# Designing a minibinder against an ArsR family transcriptional regulator

Target sequence: MAIKDRLNAIETIEAISNAPEVKKYVEAHLKTKDAKKIMRECETPRTRSHLQAHFNFNSGPALDYHLKPLREADLLRQKIEEDGTILFEWSNLFRRLPKSIIKTILLDGK

Starting binder sequence: MSLKEILKSIMLQMIAITGNADGLGDVEFFDKVDDEIAALSAFAIIQDGVMNAENSGDKDKAEKLKKLRDEAREIYKELQQ

Folding the sequences together gives this model.
Amino acid sequence: MAIKDRLNAIETIEAISNAPEVKKYVEAHLKTKDAKKIMRECETPRTRSHLQAHFNFNSGPALDYHLKPLREADLLRQKIEEDGTILFEWSNLFRRLPKSIIKTILLDGK
Amino acid sequence: MSLKEILKSIMLQMIAITGNADGLGDVEFFDKVDDEIAALSAFAIIQDGVMNAENSGDKDKAEKLKKLRDEAREIYKELQQ
Repeated sequence: MAIKDRLNAIETIEAISNAPEVKKYVEAHLKTKDAKKIMRECETPRTRSHLQAHFNFNSGPALDYHLKPLREADLLRQKIEEDGTILFEWSNLFRRLPKSIIKTILLDGK
Repeated sequence: MSLKEILKSIMLQMIAITGNADGLGDVEFFDKVDDEIAALSAFAIIQDGVMNAENSGDKDKAEKLKKLRDEAREIYKELQQ
């Protein structure tokens, strides 16, 4: 078997083996409507100020309470710029999911 | 003095500088979250105050708020490990 064929076979096995497990992991950490709404909003990098204004939670710490589990699960990436600006965007883990799976996971269904 | 008490004191100083009592609800919420969330929130809320003061041209207010922001940021950094 040529090297190219072995690499393609390996990639196919990894895709089959990993996709259902990654999808299940992500679904387990995106159970609430608020979590799904936050993920949808962060497809484009967003400042924390944008998220605070967009979601209108009762207080600033309430927003951060919702963001922390998403960051800890590696679904969102937080960046603090040199000027103090705080940005959130999709993690590499979440962004690598096929677009159809992302759409399905983020669909509210209600 | 706990980290929560320190962060609440920082927030109350920010409220005194800005004259904006809306932050009192944020202070009350600190008891409902862990120290890392409280520190991030304090940093972020004061950062918003810095930007508002800069945008309005109030350099003295902005500099006072930057000192408080930096105190909250250092607490947050320590909690990030």

All structures and binding outcomes here are predictions, obtained by evaluating computer-modelled interfaces rather than by measurement.

## Gly25 to Ile

Changing Gly25 to Ile in the binder's second helix ranks far lower than the starting design, our initial reference. The glycine makes no lasting target contact, and the variant cannot be placed reliably on the target. Contacts do not explain this; a branched side chain may crowd the binder's own fold.

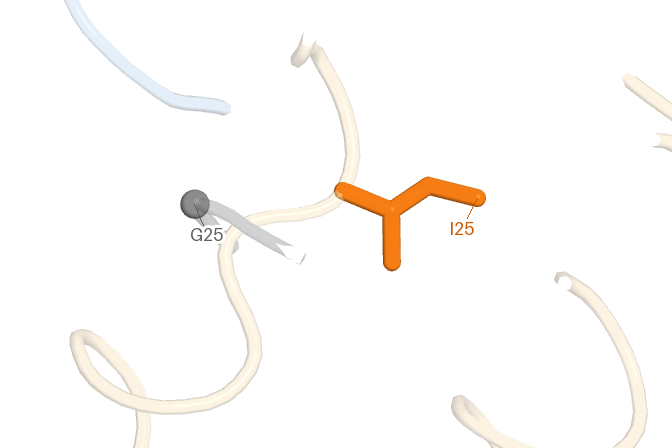
Gly25 to Ile is overlaid on the reference pose with no target residue near enough to draw; close-ups show old side chains gray, new ones orange and target residues blue. Throughout, dashed lines are the polar contacts of just the one model drawn; only those that persist from model to model count as bonds in the text.

## Ile37 to Asn, Ile45 to Tyr

With Ile37 to Asn and Ile45 to Tyr, both in the binder's third helix, predicted affinity decreases sharply. Ile37 rests against the target's Asp64, Tyr65 and Lys68, while Ile45 grazes its Gly60 and Pro61. No dependable binding mode emerges. Lost nonpolar contact at 37 or added bulk at 45 could be responsible.

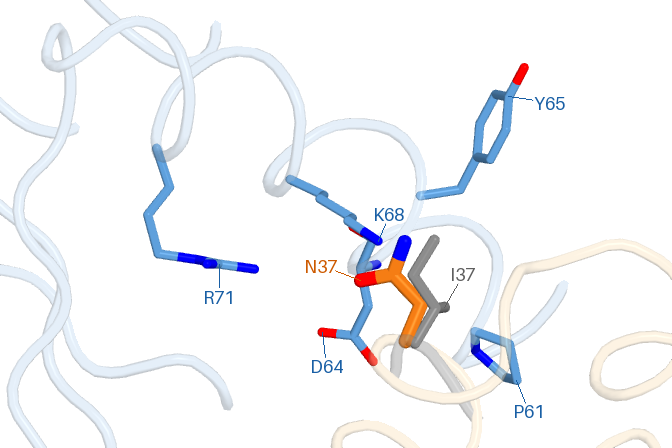
Ile37 to Asn, overlaid on the reference pose, with target Pro61, Asp64, Tyr65, Lys68 and Arg71.

## Gln47 to Phe, Arg73 to Tyr

Combining Gln47 to Phe in helix 3 with Arg73 to Tyr in helix 4 is predicted to destabilize the complex severely. Gln47 hydrogen-bonds to the target's Asp83 backbone and lies against its Gly84; Arg73 only brushes target Glu82. A phenyl ring cannot make that hydrogen bond, but the variant's placement is uncertain and either change may matter.

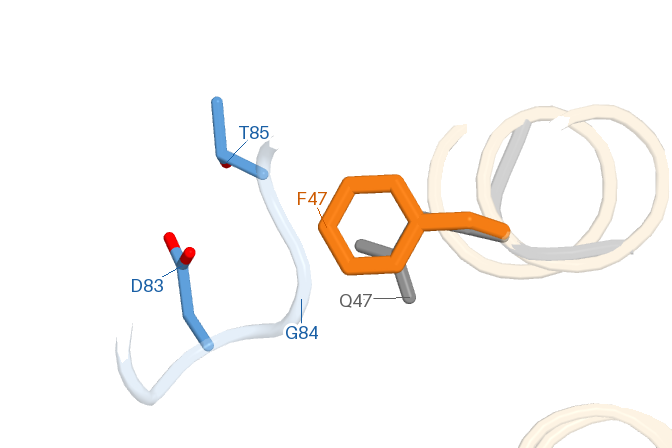
Gln47 to Phe, overlaid on the reference pose, with target Asp83, Gly84 and Thr85.

## Glu36 to Asp, Asp48 to Gly

The variant carrying Glu36 to Asp and Asp48 to Gly is expected to be a much weaker binder. From helix 3, Glu36 forms salt bridges with target Lys68 and Arg71, and Asp48 hydrogen-bonds to target Ser49. One change shortens an acid and the other removes one, leaving no convincing model of the complex.

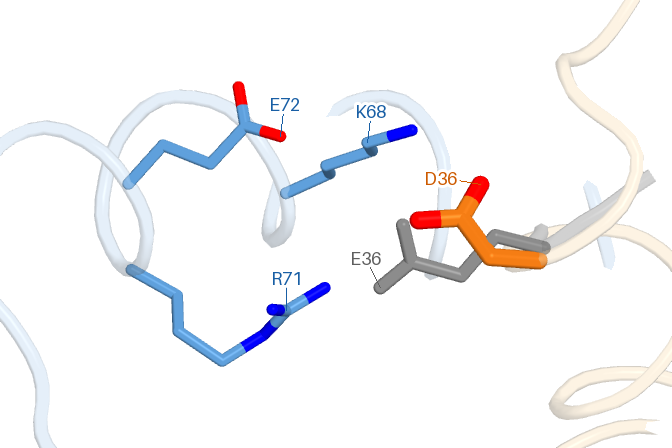
Glu36 to Asp, overlaid on the reference pose, with target Lys68, Arg71 and Glu72.

## Ile37 to Val, Ala44 to Leu, Gln47 to Leu

Together, Ile37 to Val, Ala44 to Leu and Gln47 to Leu rank far lower. Valine trims the side chain facing target Tyr65, Leu44 adds bulk where alanine meets target Arg48, and Leu47 lacks the amide that bonds to target Asp83. The variant finds no clear position, and the three effects cannot be separated.

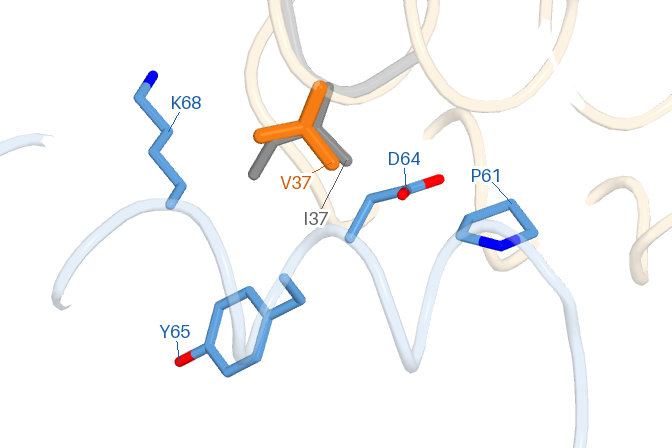
Ile37 to Val, overlaid on the reference pose, with target Pro61, Asp64, Tyr65 and Lys68.

## Glu36 to Asp

On its own, Glu36 to Asp greatly decreases predicted affinity, again without a trustworthy pose. The charge is preserved, so reach is a likely issue: aspartate may be too short to bridge target Lys68 and Arg71. It also favors helices less than glutamate does. This change could alone account for the earlier paired result.

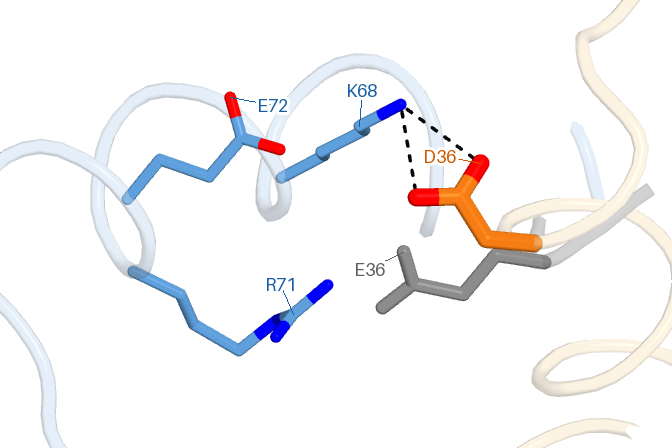
Glu36 to Asp with target Lys68, Arg71 and Glu72.

## Gln47 to Asn

With Gln47 to Asn, the binder is predicted to bind far more tightly, and this variant becomes the reference. Asparagine keeps the hydrogen bond to the target's Asp83 backbone, still lies against Gly84, and adds a bond to the Gly84 backbone. Binder Leu40 also gains contact with target Ile86. The shorter amide seems better matched to this turn between the target's strands.

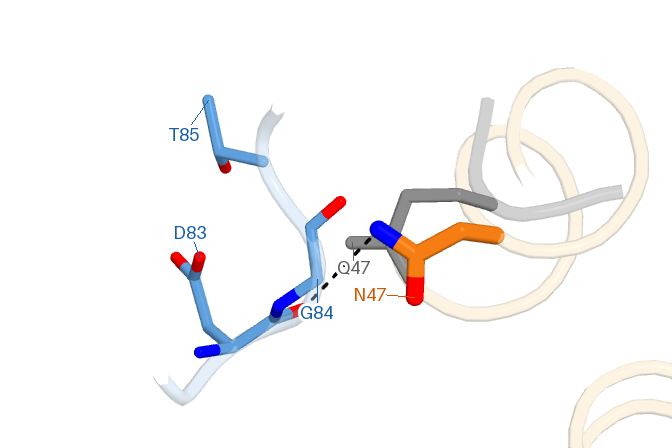
Gln47 to Asn with target Asp83, Gly84 and Thr85.

## Asp48 to Thr

Changing Asp48 to Thr is predicted to destabilize the complex substantially, and the binding mode becomes unclear. In this reference Asp48 only skims target Ser49, so direct contacts explain little. Its negative charge may complement the target's Arg48, or threonine's branching may suit the helix poorly.

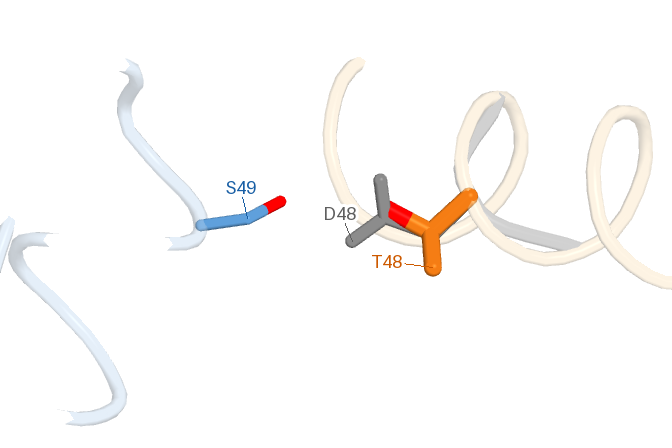
Asp48 to Thr, overlaid on the reference pose, with target Ser49.

## Gly25 to Asn, Asp34 to Val, Asp48 to Asn

Gly25 to Asn, Asp34 to Val and Asp48 to Asn give a variant that ranks much lower and has no reliable placement. Valine cannot make the salt bridge from Asp34, in a binder loop, to target Lys68. Gly25 and Asp48 have only glancing contacts, with target Ser59 and Ser49 respectively, yet each has proved sensitive alone, so any of the three could contribute.

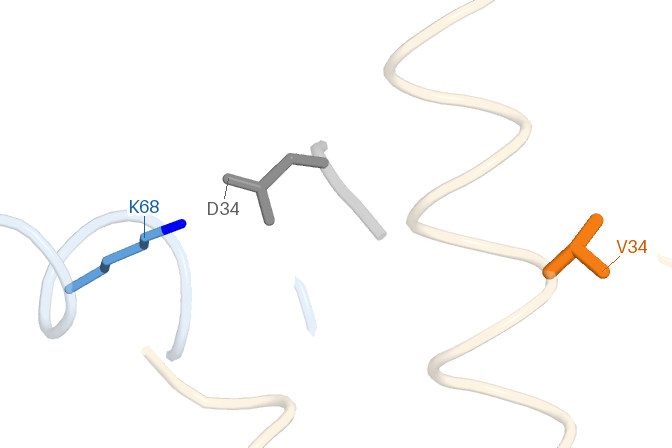
Asp34 to Val, overlaid on the reference pose, with target Lys68.

## Phe29 to His, Ile37 to Asn, Ile45 to Gln

Predicted affinity decreases steeply with Phe29 to His, Ile37 to Asn and Ile45 to Gln. Phe29, in helix 2, covers target Pro61 and Ala62; Ile37 meets the surface around target Tyr65; Ile45 lightly touches target Arg48. All three become more polar, plausibly eroding hydrophobic packing, though no credible pose is available to check.

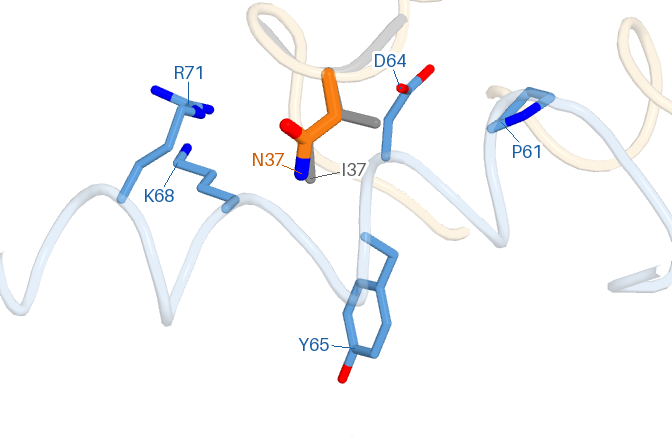
Ile37 to Asn, overlaid on the reference pose, with target Pro61, Asp64, Tyr65, Lys68 and Arg71.

## Met1 to Pro, Phe29 to Asp, Ile37 to Val

The combination of Met1 to Pro, Phe29 to Asp and Ile37 to Val ranks higher, and all three changes enter the reference. Position 1 stays clear of the target. Asp29 retains contact with target Pro61 but not Ala62, so a ring is dispensable here. Val37 meets the same target residues as isoleucine.

Meanwhile binder Asp26 lets go of target Gly60 and Pro61, Leu24 gains a backbone-to-backbone hydrogen bond with Gly60, and Ile45 settles against that glycine. No single change can be credited.

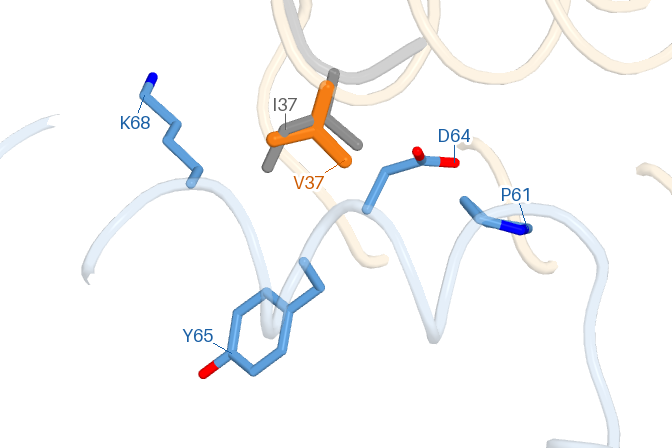
Ile37 to Val with target Pro61, Asp64, Tyr65 and Lys68.

## Ile45 to Val, Asp48 to Asn, Arg69 to Ala

With Ile45 to Val, Asp48 to Asn and Arg69 to Ala, the binder is predicted to bind much more weakly, in no well-defined orientation. Ile45 contacts target Gly60, Asp48 hydrogen-bonds to target Ser49, and Arg69 in helix 4 grazes target Asp83. Asparagine can still hydrogen-bond, so the lost charge at 48 is one suspect, alongside the two shortened side chains.

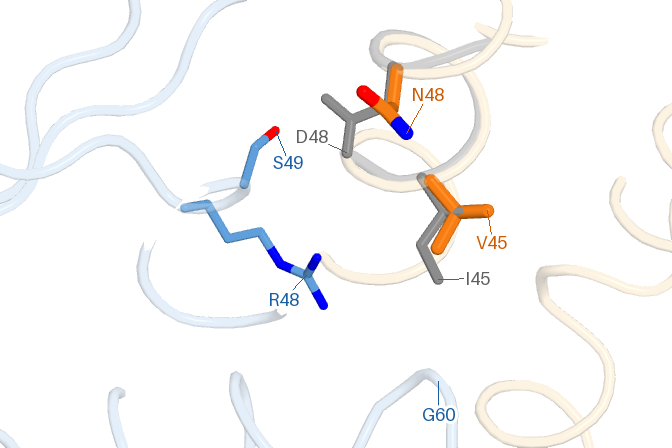
Ile45 to Val and Asp48 to Asn, overlaid on the reference pose, with target Arg48, Ser49 and Gly60.

## Val37 to Ile, Ala44 to His

Pairing Val37 to Ile with Ala44 to His ranks far lower and leaves the docking uncertain. Isoleucine occupied position 37 in earlier references, which makes histidine the likelier cause. Ala44 sits against target Arg48, where a ring may not fit, consistent with the earlier variant containing Leu44.

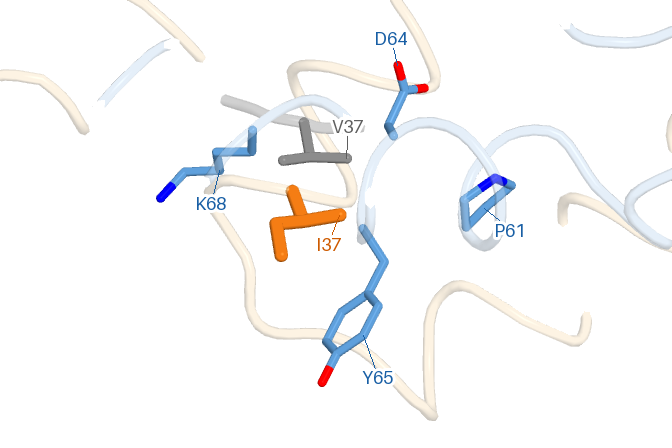
Val37 to Ile with target Pro61, Asp64, Tyr65 and Lys68.

## Leu24 to Met, Glu36 to Arg

Leu24 to Met with Glu36 to Arg is expected to make a far weaker binder, and no firm pose results. Leu24 bonds to target Gly60 through its backbone, which methionine shares. The charge reversal is more suspect: although it might relieve repulsion from target Glu72, it replaces salt bridges to Lys68 and Arg71 with like charges.

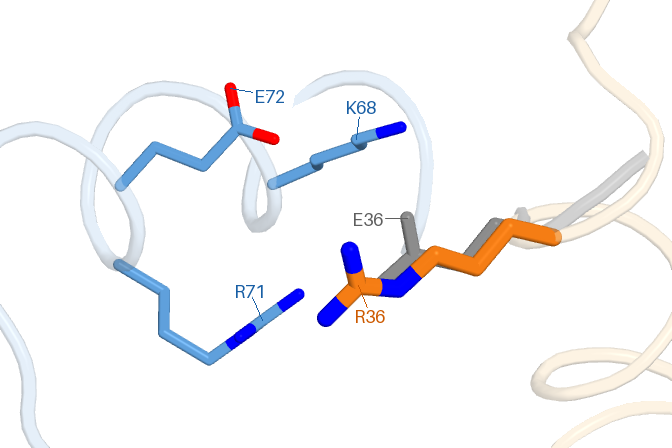
Glu36 to Arg, overlaid on the reference pose, with target Lys68, Arg71 and Glu72.

## Val37 to Asn, Ile45 to Ser

Val37 to Asn and Ile45 to Ser together decrease predicted affinity greatly. Asn37 keeps target Asp64 but loses Tyr65 and Lys68, and Ser45 has no steady target contact. Binder Asp26 returns to target Gly60 and Pro61 as Leu24's bond disappears, and binder Ser41 gains a hydrogen bond to target Arg48. These gains apparently cannot offset the lost nonpolar packing.

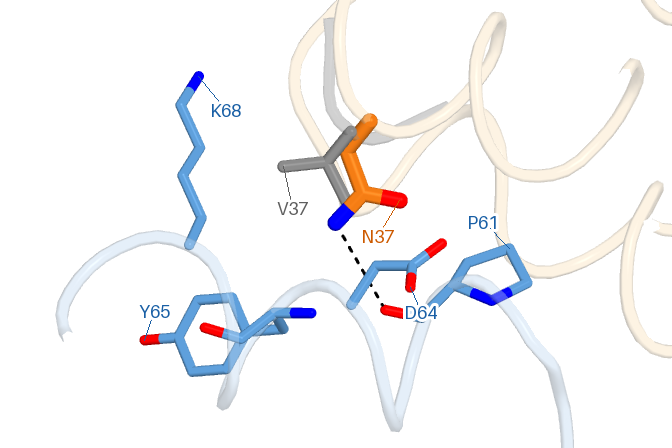
Val37 to Asn with target Pro61, Asp64, Tyr65 and Lys68.

## Asp29 to Ala, Asp34 to Ser, Ile45 to Val

The changes Asp29 to Ala, Asp34 to Ser and Ile45 to Val are predicted to destabilize the complex strongly. They shrink the side chains touching target Pro61 and Gly60 and remove Asp34's salt bridge to target Lys68. That lost charge pair is a plausible cause, but it is not isolated, and the variant's geometry is unresolved.

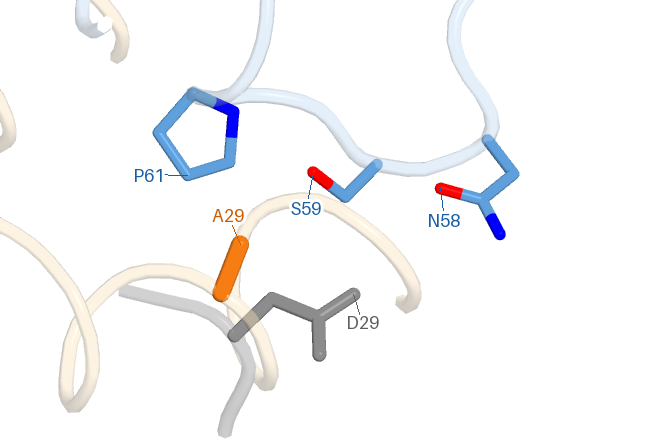
Asp29 to Ala, overlaid on the reference pose, with target Asn58, Ser59 and Pro61.

## Gly23 to Ala, Ala44 to Gly

Predicted affinity increases with Gly23 to Ala and Ala44 to Gly, and both are carried into the reference. Position 23 gives up faint contacts with target Gln52, Ser59 and Gly60, while Gly44 only brushes target Arg48 and Ile86. Binder Asp26 regains target Gly60 and Pro61, and Glu36 adds packing against Lys68. Lost are the Leu24 and Ile45 contacts with Gly60 and Asn47's bond to Asp83.

This trade does not clearly explain the gain. Alanine may steady helix 2, or glycine may leave target Arg48 more room.

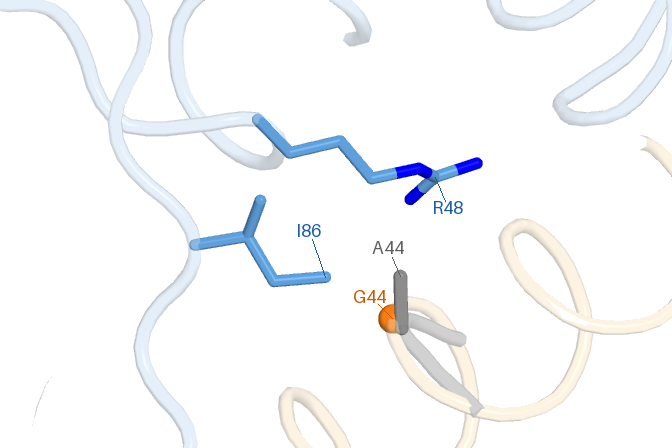
Ala44 to Gly with target Arg48 and Ile86.

## Asn52 to Ala

Changing Asn52 to Ala in helix 3 leaves the ranking essentially unchanged, so the reference stays. Neither side chain makes lasting contact with the target. A hydrogen bond involving backbone appears between binder Ser41 and target Asp64, without evident benefit.

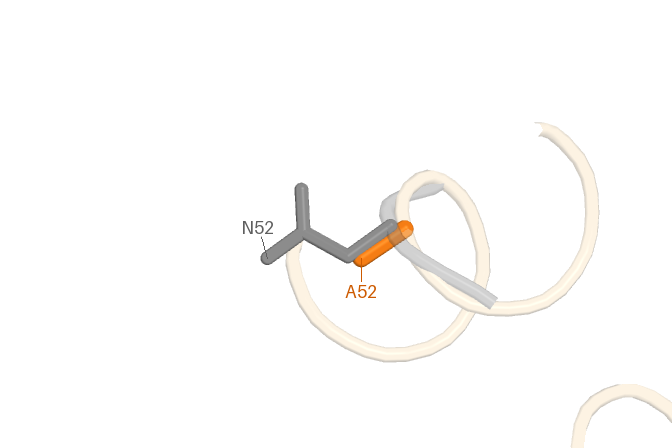
Asn52 to Ala, with no target residue near enough to draw.

## The resulting design

The best design ranks far higher than the start and has a confidently predicted interface. It carries Met1 to Pro, Gly23 to Ala, Phe29 to Asp, Ile37 to Val, Ala44 to Gly and Gln47 to Asn.

Final sequence: PSLKEILKSIMLQMIAITGNADALGDVEDFDKVDDEVAALSAFGIINDGVMNAENSGDKDKAEKLKKLRDEAREIYKELQQ

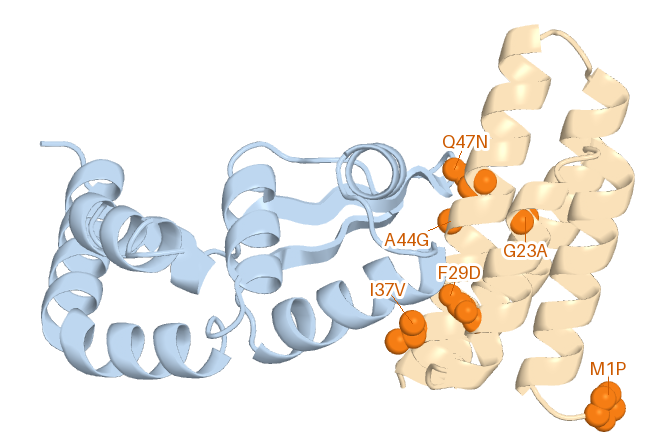
The whole final complex, with the target pale blue, the binder pale orange and side chains differing from the start as orange spheres.

## What the target wants

Along the target helix running through Gly60 to Glu72, the predictions favor acids at binder positions 34 and 36, facing Lys68 and Arg71, with glutamate's length at 36. Position 37 suits a branched nonpolar residue against Tyr65. Binder Asp26, Asp29, Phe30, Val33 and Ser41 surround target Pro61, with hydrogen bonds from Asp26 to Gly60, Asp29 to Ser59 and Ser41 to Asp64.

At the target's strands and turn, the clearest gain is a short amide, Asn47, bonded to the Gly84 backbone. Binder Phe43 covers target Ile80, Gly84 and Ile86, while Met51 and Arg69 engage Asp83 and Tyr76 bonds to Gln78.

The predictions also favor keeping Gly25 and Asp48, despite their sparse contacts. They argue against shortening Glu36 and, on evidence from combined changes only, against reversing its charge, neutralizing Asp34, placing Asn at 37, adding bulk at 44 or replacing Ile45.